The binder covers a largely helical surface of a LuxR family transcriptional regulator from Gammaproteobacteria. One stretch mixes methionines with polar side chains, the next is rich in arginine and glutamate, and a segment near the C terminus is mostly hydrophobic. All structures and binding outcomes here come from computation, and none has been measured.

Target sequence: MEEFRKLIVLANREPPGNLPLLAQSLGFSVEVVRDDIQAVEKLEDSCLLAIPFSGLRLDKHGLPATVRQAMQLSPIFLYQVESRLVDPRTALMLGIRGLIYRDEQLDQVLLAVKLLMRGQLYFDRALLSAMVDDMLRQRQAQGVEQADMSAMMSLTRQERRIIELVGEGARNKEIAYNLNISAHTVKAHLSSIFRKTQSRNRVELLRWAQQLSRGQKMMA

Starting nanobody, the first lead: QVQLQESGGGLVQAGGSLRLSCAASAAISRFYLMGWYRQAPGKERAAAAAAKTSGVTWAADSVKGRFTISRDNAKNTVYLQMNSLKPEDTAVYYCAAYLGSPSSYDYWGQGTQVTVSS

Modelled complex:
Amino acid sequence: MEEFRKLIVLANREPPGNLPLLAQSLGFSVEVVRDDIQAVEKLEDSCLLAIPFSGLRLDKHGLPATVRQAMQLSPIFLYQVESRLVDPRTALMLGIRGLIYRDEQLDQVLLAVKLLMRGQLYFDRALLSAMVDDMLRQRQAQGVEQADMSAMMSLTRQERRIIELVGEGARNKEIAYNLNISAHTVKAHLSSIFRKTQSRNRVELLRWAQQLSRGQKMMA
Amino acid sequence: QVQLQESGGGLVQAGGSLRLSCAASAAISRFYLMGWYRQAPGKERAAAAAAKTSGVTWAADSVKGRFTISRDNAKNTVYLQMNSLKPEDTAVYYCAAYLGSPSSYDYWGQGTQVTVSS
Repeated sequence: MEEFRKLIVLANREPPGNLPLLAQSLGFSVEVVRDDIQAVEKLEDSCLLAIPFSGLRLDKHGLPATVRQAMQLSPIFLYQVESRLVDPRTALMLGIRGLIYRDEQLDQVLLAVKLLMRGQLYFDRALLSAMVDDMLRQRQAQGVEQADMSAMMSLTRQERRIIELVGEGARNKEIAYNLNISAHTVKAHLSSIFRKTQSRNRVELLRWAQQLSRGQKMMA
Repeated sequence: QVQLQESGGGLVQAGGSLRLSCAASAAISRFYLMGWYRQAPGKERAAAAAAKTSGVTWAADSVKGRFTISRDNAKNTVYLQMNSLKPEDTAVYYCAAYLGSPSSYDYWGQGTQVTVSS
């Protein structure tokens, strides 16, 4: 995680409240800028920028242009946020590092500054937990799909025919007769099929094959 | 009957690139899965890359990161972009299509030769 050394507090809309004083009390370098962000010509590496957001809306339609410009200069968080106007999920997805609400208690503001300056995100823990859980589930689902495609691409034509006959309820002797091969050879093919489809038994193989058929309509 | 016609093969130096094309005589959106197989001299035919109608793609470990499969439904064509080619990639490349029913015939092209010189 990247740590920040300097906090730049933009206070161009209203006084910044206790934010600069709390950050100074933690030992951080703090600069208060009362002009528009355009007056900040050069930002040093390891700067974090606090943007006032009183009366401003953040939703699916995006950010105000001035905030978008500030994000090009430095990592940012929003302060003086009004909760009904800002969707926290949208803020996080846009790359905003945290939200400090207007009514947040001083001990929570102090904690937020400490965590943010250490390079951590400051959002509701339930939101962060839900987003990580979604991401992990998505990675697992992608892995399963890749394994299924790998199995599909590794099956031979005869193995696919055997799977079809198994799906029709054919027993090994019937498969052997249909394909003009020995029952021993059918067992060998089934072992290969089980390995390739990661099936432990005939029932699991049928379930695997059924999911394949759901991707295409069967012929009449 | 569906016919598949490969093109774009040839001779290329190691590190080079080729783009294979597979034109289908029917709408490729009808196929559950289309893909590329390759057969090196003395080896069995092996899968290289595949794409589902849904847009999900797969590549064999030996070509992952180097080969990219794509579909152009408007042109009824599937492409294989092959980058950072190695002599080991020398093979006949076959386009194949699968309707999703094991009772259906698989459709195969005639193949196109790719030769990668050192």

The binder has 118 residues, so any higher residue number belongs to the target. At the start, binder L33, Y37, A47, A50 and W58 gather around target M153, CDR2 lies along E145 to S150, and CDR3 reaches R160, E164 and Q216. Each design is built on the current lead and compared with it, and edits carry forward only when the lead changes.

## Design 1: W58->I

W58->I in CDR2 reduces predicted binding. Tryptophan lies across target M149, S150 and M153, whereas isoleucine picks up Q146 but no longer reaches M153. The smaller side chain probably covers this helix less well.

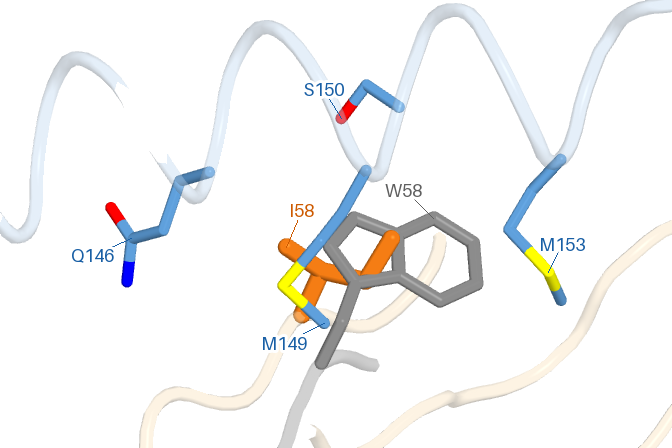
W58->I with target Q146, M149, S150 and M153, showing the old side chain in gray, the new one in orange and target residues in blue. Dashes in these pictures mark polar contacts in a single prediction; the description keeps to bonds found in a majority of the models.

## Design 2: V56->T

V56->T in CDR2 leaves predicted binding essentially unchanged. Threonine rests against target E145 as valine does and adds a hydrogen bond to it, which may only repay the cost of displacing water. The current lead keeps valine.

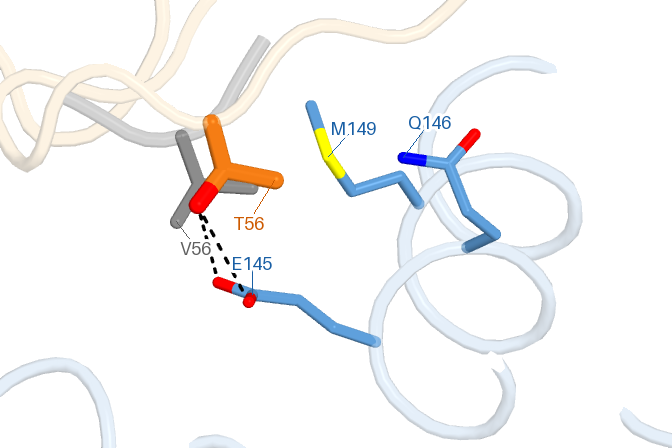
V56->T beside target E145, Q146 and M149.

## Design 3: K52->W

K52->W in CDR2 is predicted to be very damaging. Lysine forms a salt bridge with target E145 and lies against M149. The variant cannot be placed reliably, so its contacts are unknown, but a bulky, neutral ring cannot supply that charge pairing.

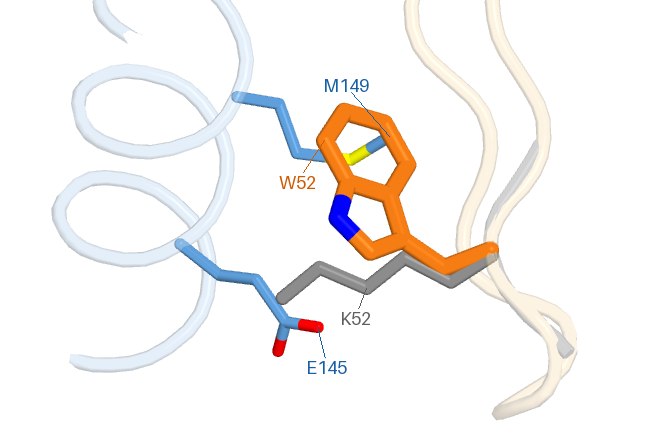
K52->W near target E145 and M149, with the variant overlaid on the earlier pose.

## Design 4: P102->L

With P102->L in CDR3, computed binding goes up. Proline sits against target E164, while leucine meets W208, A209 and L212, a hydrophobic patch that suits its branched, nonpolar side chain.

Other contacts shift too. Binder S101 takes over from L99 in hydrogen bonding to Q216, and W58 gains Q146, while Y32 leaves L212 and D106 loses its salt bridge with R160. This design becomes the current lead.

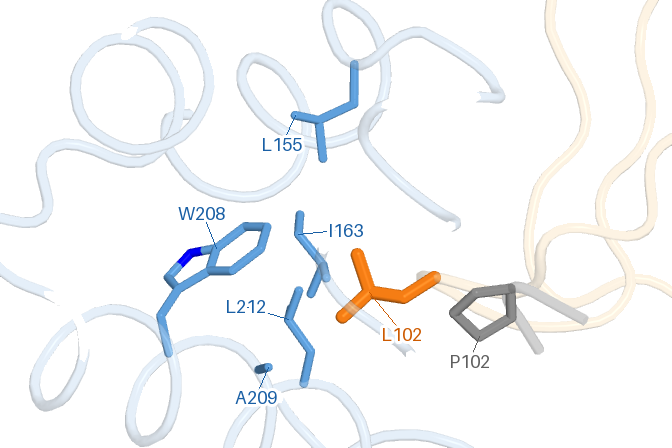
P102->L among target L155, I163, W208, A209 and L212, with the old binder overlaid on the new pose.

## Design 5: S104->A

S104->A in CDR3 is predicted to be tolerated, with no clear gain. The serine's backbone hydrogen bonds to target E164, whereas alanine only grazes R157 and E164. That bond seems to contribute little here, and the current lead stands.

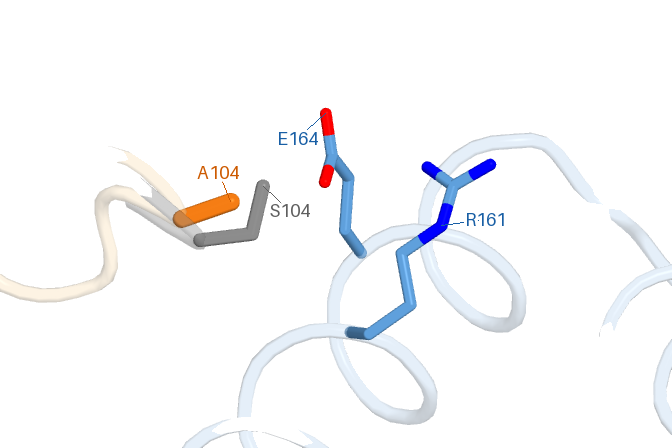
S104->A beside target R161 and E164.

## Design 6: L99->S

L99->S in CDR3 lowers computed binding. Neither residue has a stable target contact, so direct interactions do not explain the result. Binder Y98 gains M152 while L102 loses W208, which suggests that L99 helps shape the loop.

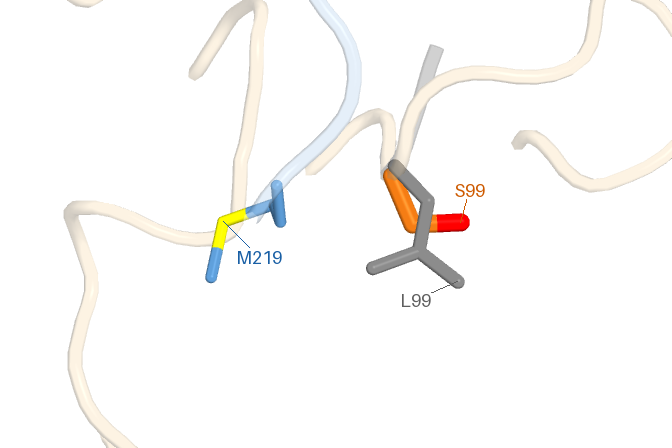
L99->S shown with target M219.

## Design 7: T53->L/V56->T

Predicted binding is improved by T53->L/V56->T, both in CDR2. Position 53 makes no lasting target contact before or after, and T56 again adds a hydrogen bond to E145. In CDR3, S101 now meets M152 and S104 meets R160 and R161, while Y32 in CDR1 leaves M152.

V56->T alone is neutral on an earlier lead, and T53->L is untested alone, so the credit belongs to the pair. Both edits enter the current lead.

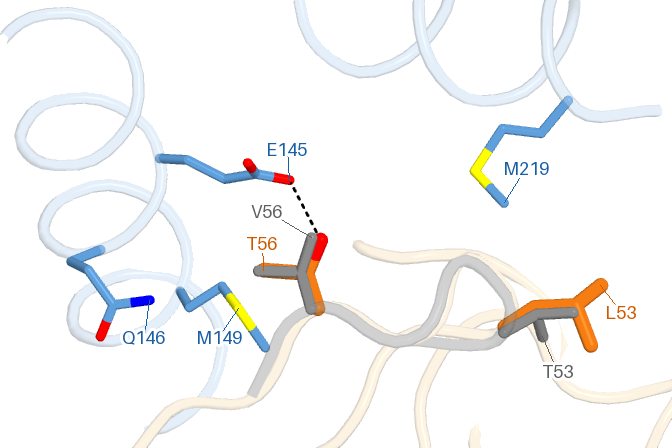
T53->L/V56->T with target E145, Q146, M149 and M219.

## Design 8: Y98->V

Computed binding goes down sharply with Y98->V in CDR3. Tyrosine lies against target R160, which valine hardly reaches, and binder S101 and S103 lose their backbone hydrogen bonds to that arginine. The aromatic ring plausibly holds R160 in place for the loop. New contacts, including a salt bridge from binder D106 to R160, do not compensate.

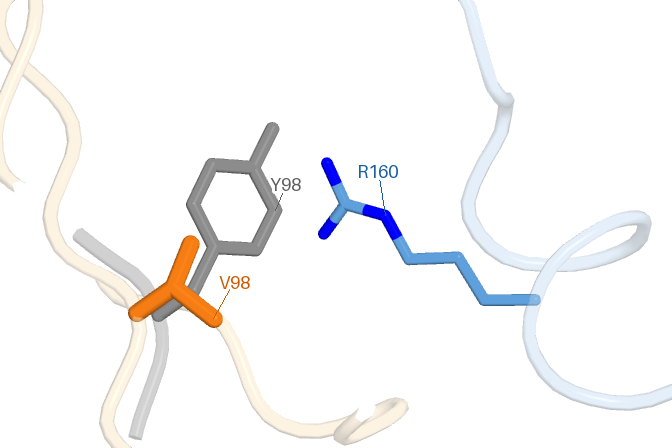
Y98->V next to target R160.

## Design 9: S104->A

On the updated lead, S104->A again leaves predicted binding about the same. Alanine retains the packing against target R160 and R161 and the backbone hydrogen bond to E164. Only the hydroxyl's bond to E164 disappears, so it appears dispensable. The current lead keeps serine.

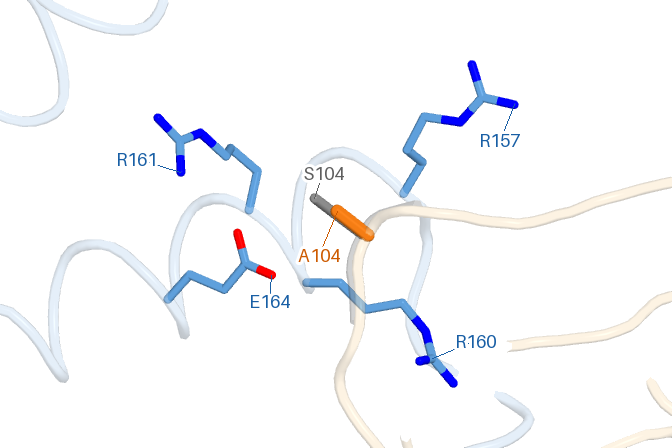
S104->A with target R157, R160, R161 and E164.

## Design 10: S101->F

S101->F in CDR3 is predicted to be damaging. Serine touches target M152 and makes backbone hydrogen bonds to R160 and Q216. Phenylalanine adds packing against L155 and R160 but gives up the bond to R160. Among other shifts, binder L102 loses W208 and Y37 loses its hydrogen bond to the M153 backbone. The ring may be too bulky to fit without disturbing its neighbours.

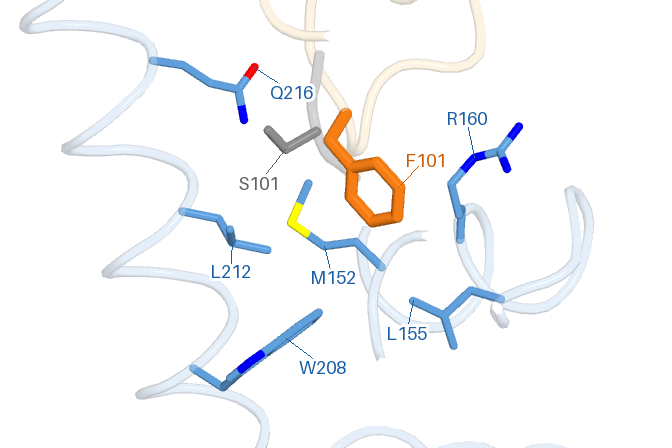
S101->F among target M152, L155, R160, W208, L212 and Q216.

## Design 11: L102->P

L102->P, which restores the starting residue, greatly reduces predicted binding. Leucine's contacts with target W208, A209 and L212 vanish, and proline merely brushes R160. Neighbouring S101 also loses its hold on M152 and R160. This supports the view that leucine anchors CDR3 on the hydrophobic patch.

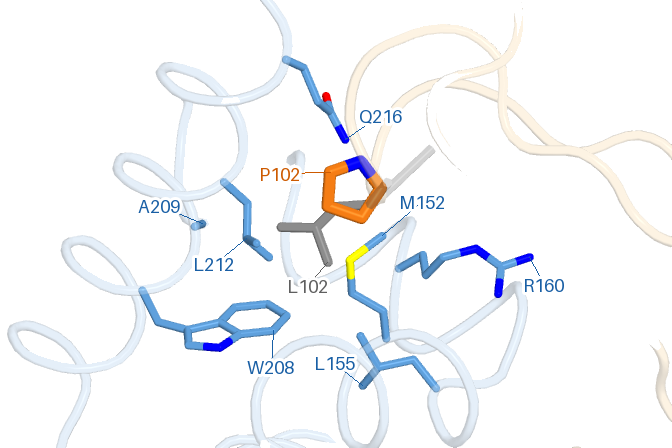
L102->P with nearby target residues including R160, W208, A209 and L212.

## Design 12: W58->H/L102->F

With W58->H/L102->F, computed binding falls steeply. Histidine hydrogen bonds to target Q146 but lacks tryptophan's contact with M153, which binder L33 also loses. Phenylalanine keeps leucine's partners and adds L155, R160 and I163. Extra contacts evidently guarantee nothing, although this design alone cannot assign the loss to either edit.

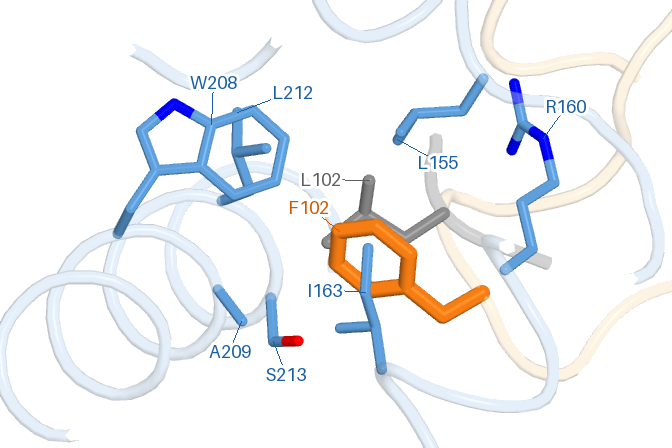
The L102->F edit among target L155, R160, I163, W208, A209 and L212.

## Design 13: W58->H

W58->H by itself is predicted to be highly damaging. Tryptophan spans target Q146, M149, S150 and M153, and the histidine variant yields no dependable structure to compare. The smaller, more polar ring probably suits the methionines poorly. This edit could account for the loss in design 12, leaving the effect of L102->F unresolved.

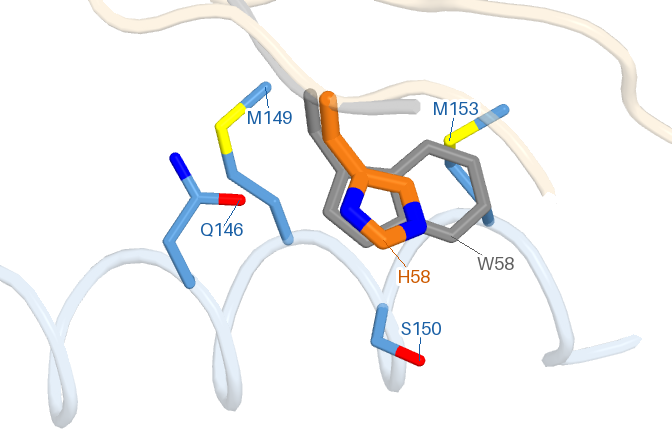
W58->H with target Q146, M149, S150 and M153.

## Design 14: K52->G

Predicted binding is strongly reduced by K52->G. Glycine gives up the salt bridge to target E145 and the packing against M149, scarcely touching either, and contacts shift as far away as CDR3. Since both a large and a minimal replacement fare badly, lysine's combination of charge and reach is probably what matters.

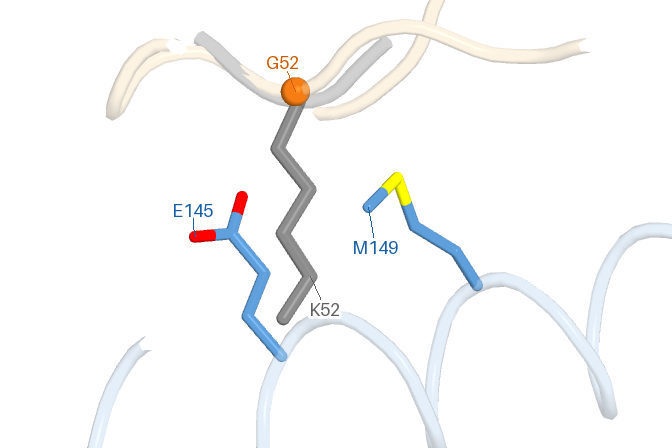
K52->G near target E145 and M149, with the old binder overlaid on the new pose.

## Design 15: Y32->L/L102->P

Y32->L/L102->P brings computed binding far down. In CDR1, position 32 trades target Q216 for M152 and M219. Proline at 102 leaves the hydrophobic patch for E164, and the backbone bonds from binder S101 and S103 to R160 are lost. L102->P alone already causes a large drop, so little can be concluded about Y32->L.

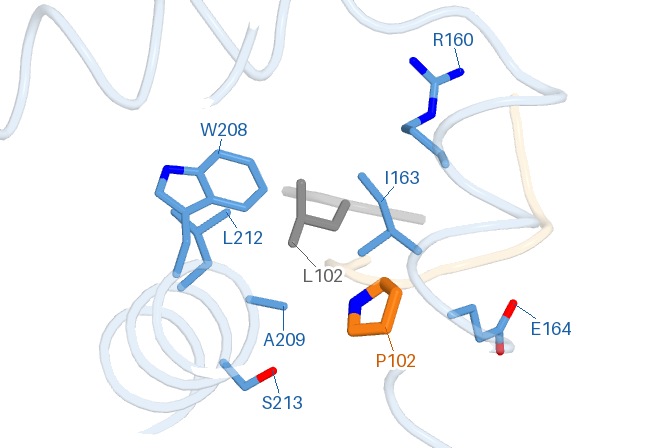
The L102->P edit with target residues including R160, E164, W208, A209 and L212.

## Design 16: S101->L

S101->L in CDR3 is predicted to be advantageous. Leucine keeps serine's contact with target M152 and the backbone hydrogen bonds to R160 and Q216, and adds packing against Q216. Binder L33 also gains M152. Unlike phenylalanine, leucine seems to add nonpolar surface without displacing the loop. This design becomes the current lead.

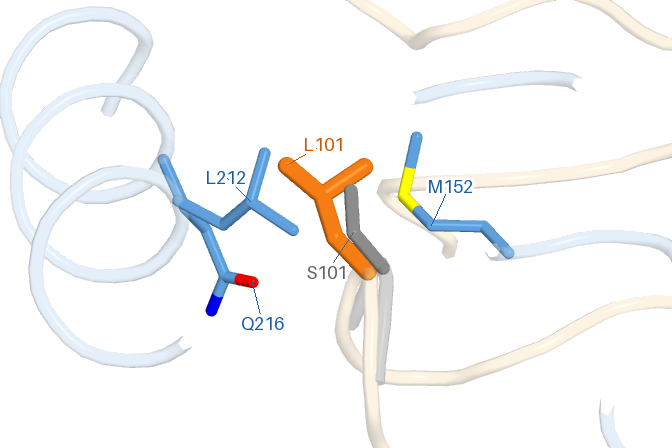
S101->L beside target M152, L212 and Q216.

## Design 17: W58->Y/S103->F

W58->Y/S103->F reduces predicted binding by a wide margin. Tyrosine at 58 retains target M149, S150 and M153 but loses Q146. In CDR3, phenylalanine at 103 forfeits serine's backbone bond to R160 and only skims R160, E164 and Q216, while L101 loses its own bond to R160. Either edit, or both, may be responsible.

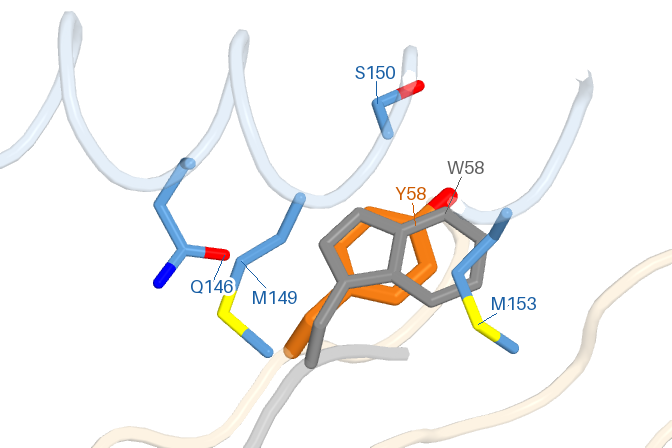
The W58->Y edit with target Q146, M149, S150 and M153.

## What the target wants from a binder

The best design overall is design 16, carrying T53->L/V56->T/S101->L/P102->L. Its predicted binding is greatly improved over the start, and its interface is modelled with confidence.

Final sequence: QVQLQESGGGLVQAGGSLRLSCAASAAISRFYLMGWYRQAPGKERAAAAAAKLSGTTWAADSVKGRFTISRDNAKNTVYLQMNSLKPEDTAVYYCAAYLGLLSSYDYWGQGTQVTVSS

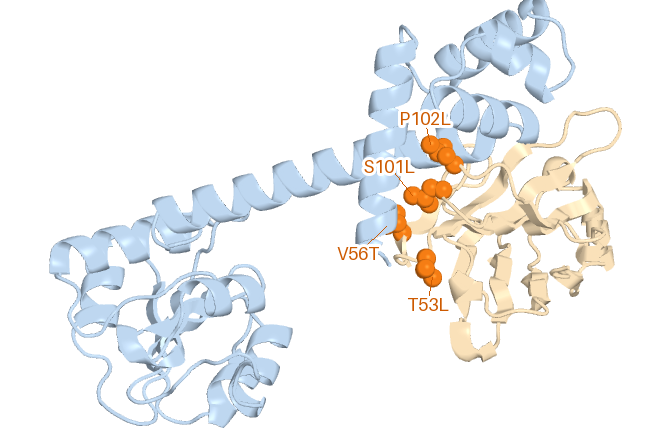
The final complex, with the target in pale blue, the binder in pale orange and side chains that differ from the start as orange spheres.

Along the target helix from E145 to M153, the predictions favor a long, positive side chain at binder position 52 to pair with E145, and tryptophan at 58 to cover M149 and M153. Binder L33, Y37, A47 and A50 complete the enclosure of M153, and L53 and T56 are favored as a pair.

In CDR3, they favor tyrosine at 98 against R160, leucine at 101 against M152 and Q216, and leucine at 102 on the patch formed by W208, A209 and L212. L99 is worth keeping despite its lack of steady contact, while position 104 accepts serine or alanine.

The predictions argue against removing the charge at 52, shrinking the aromatic residues at 58 or 98, and placing phenylalanine at 101 or proline at 102. A salt bridge from binder D106 to R160 is a poor goal in itself, since it appears in several designs with much weaker predicted binding. The favored binder adds hydrophobic contact while keeping the CDR3 backbone hydrogen bonded to R160.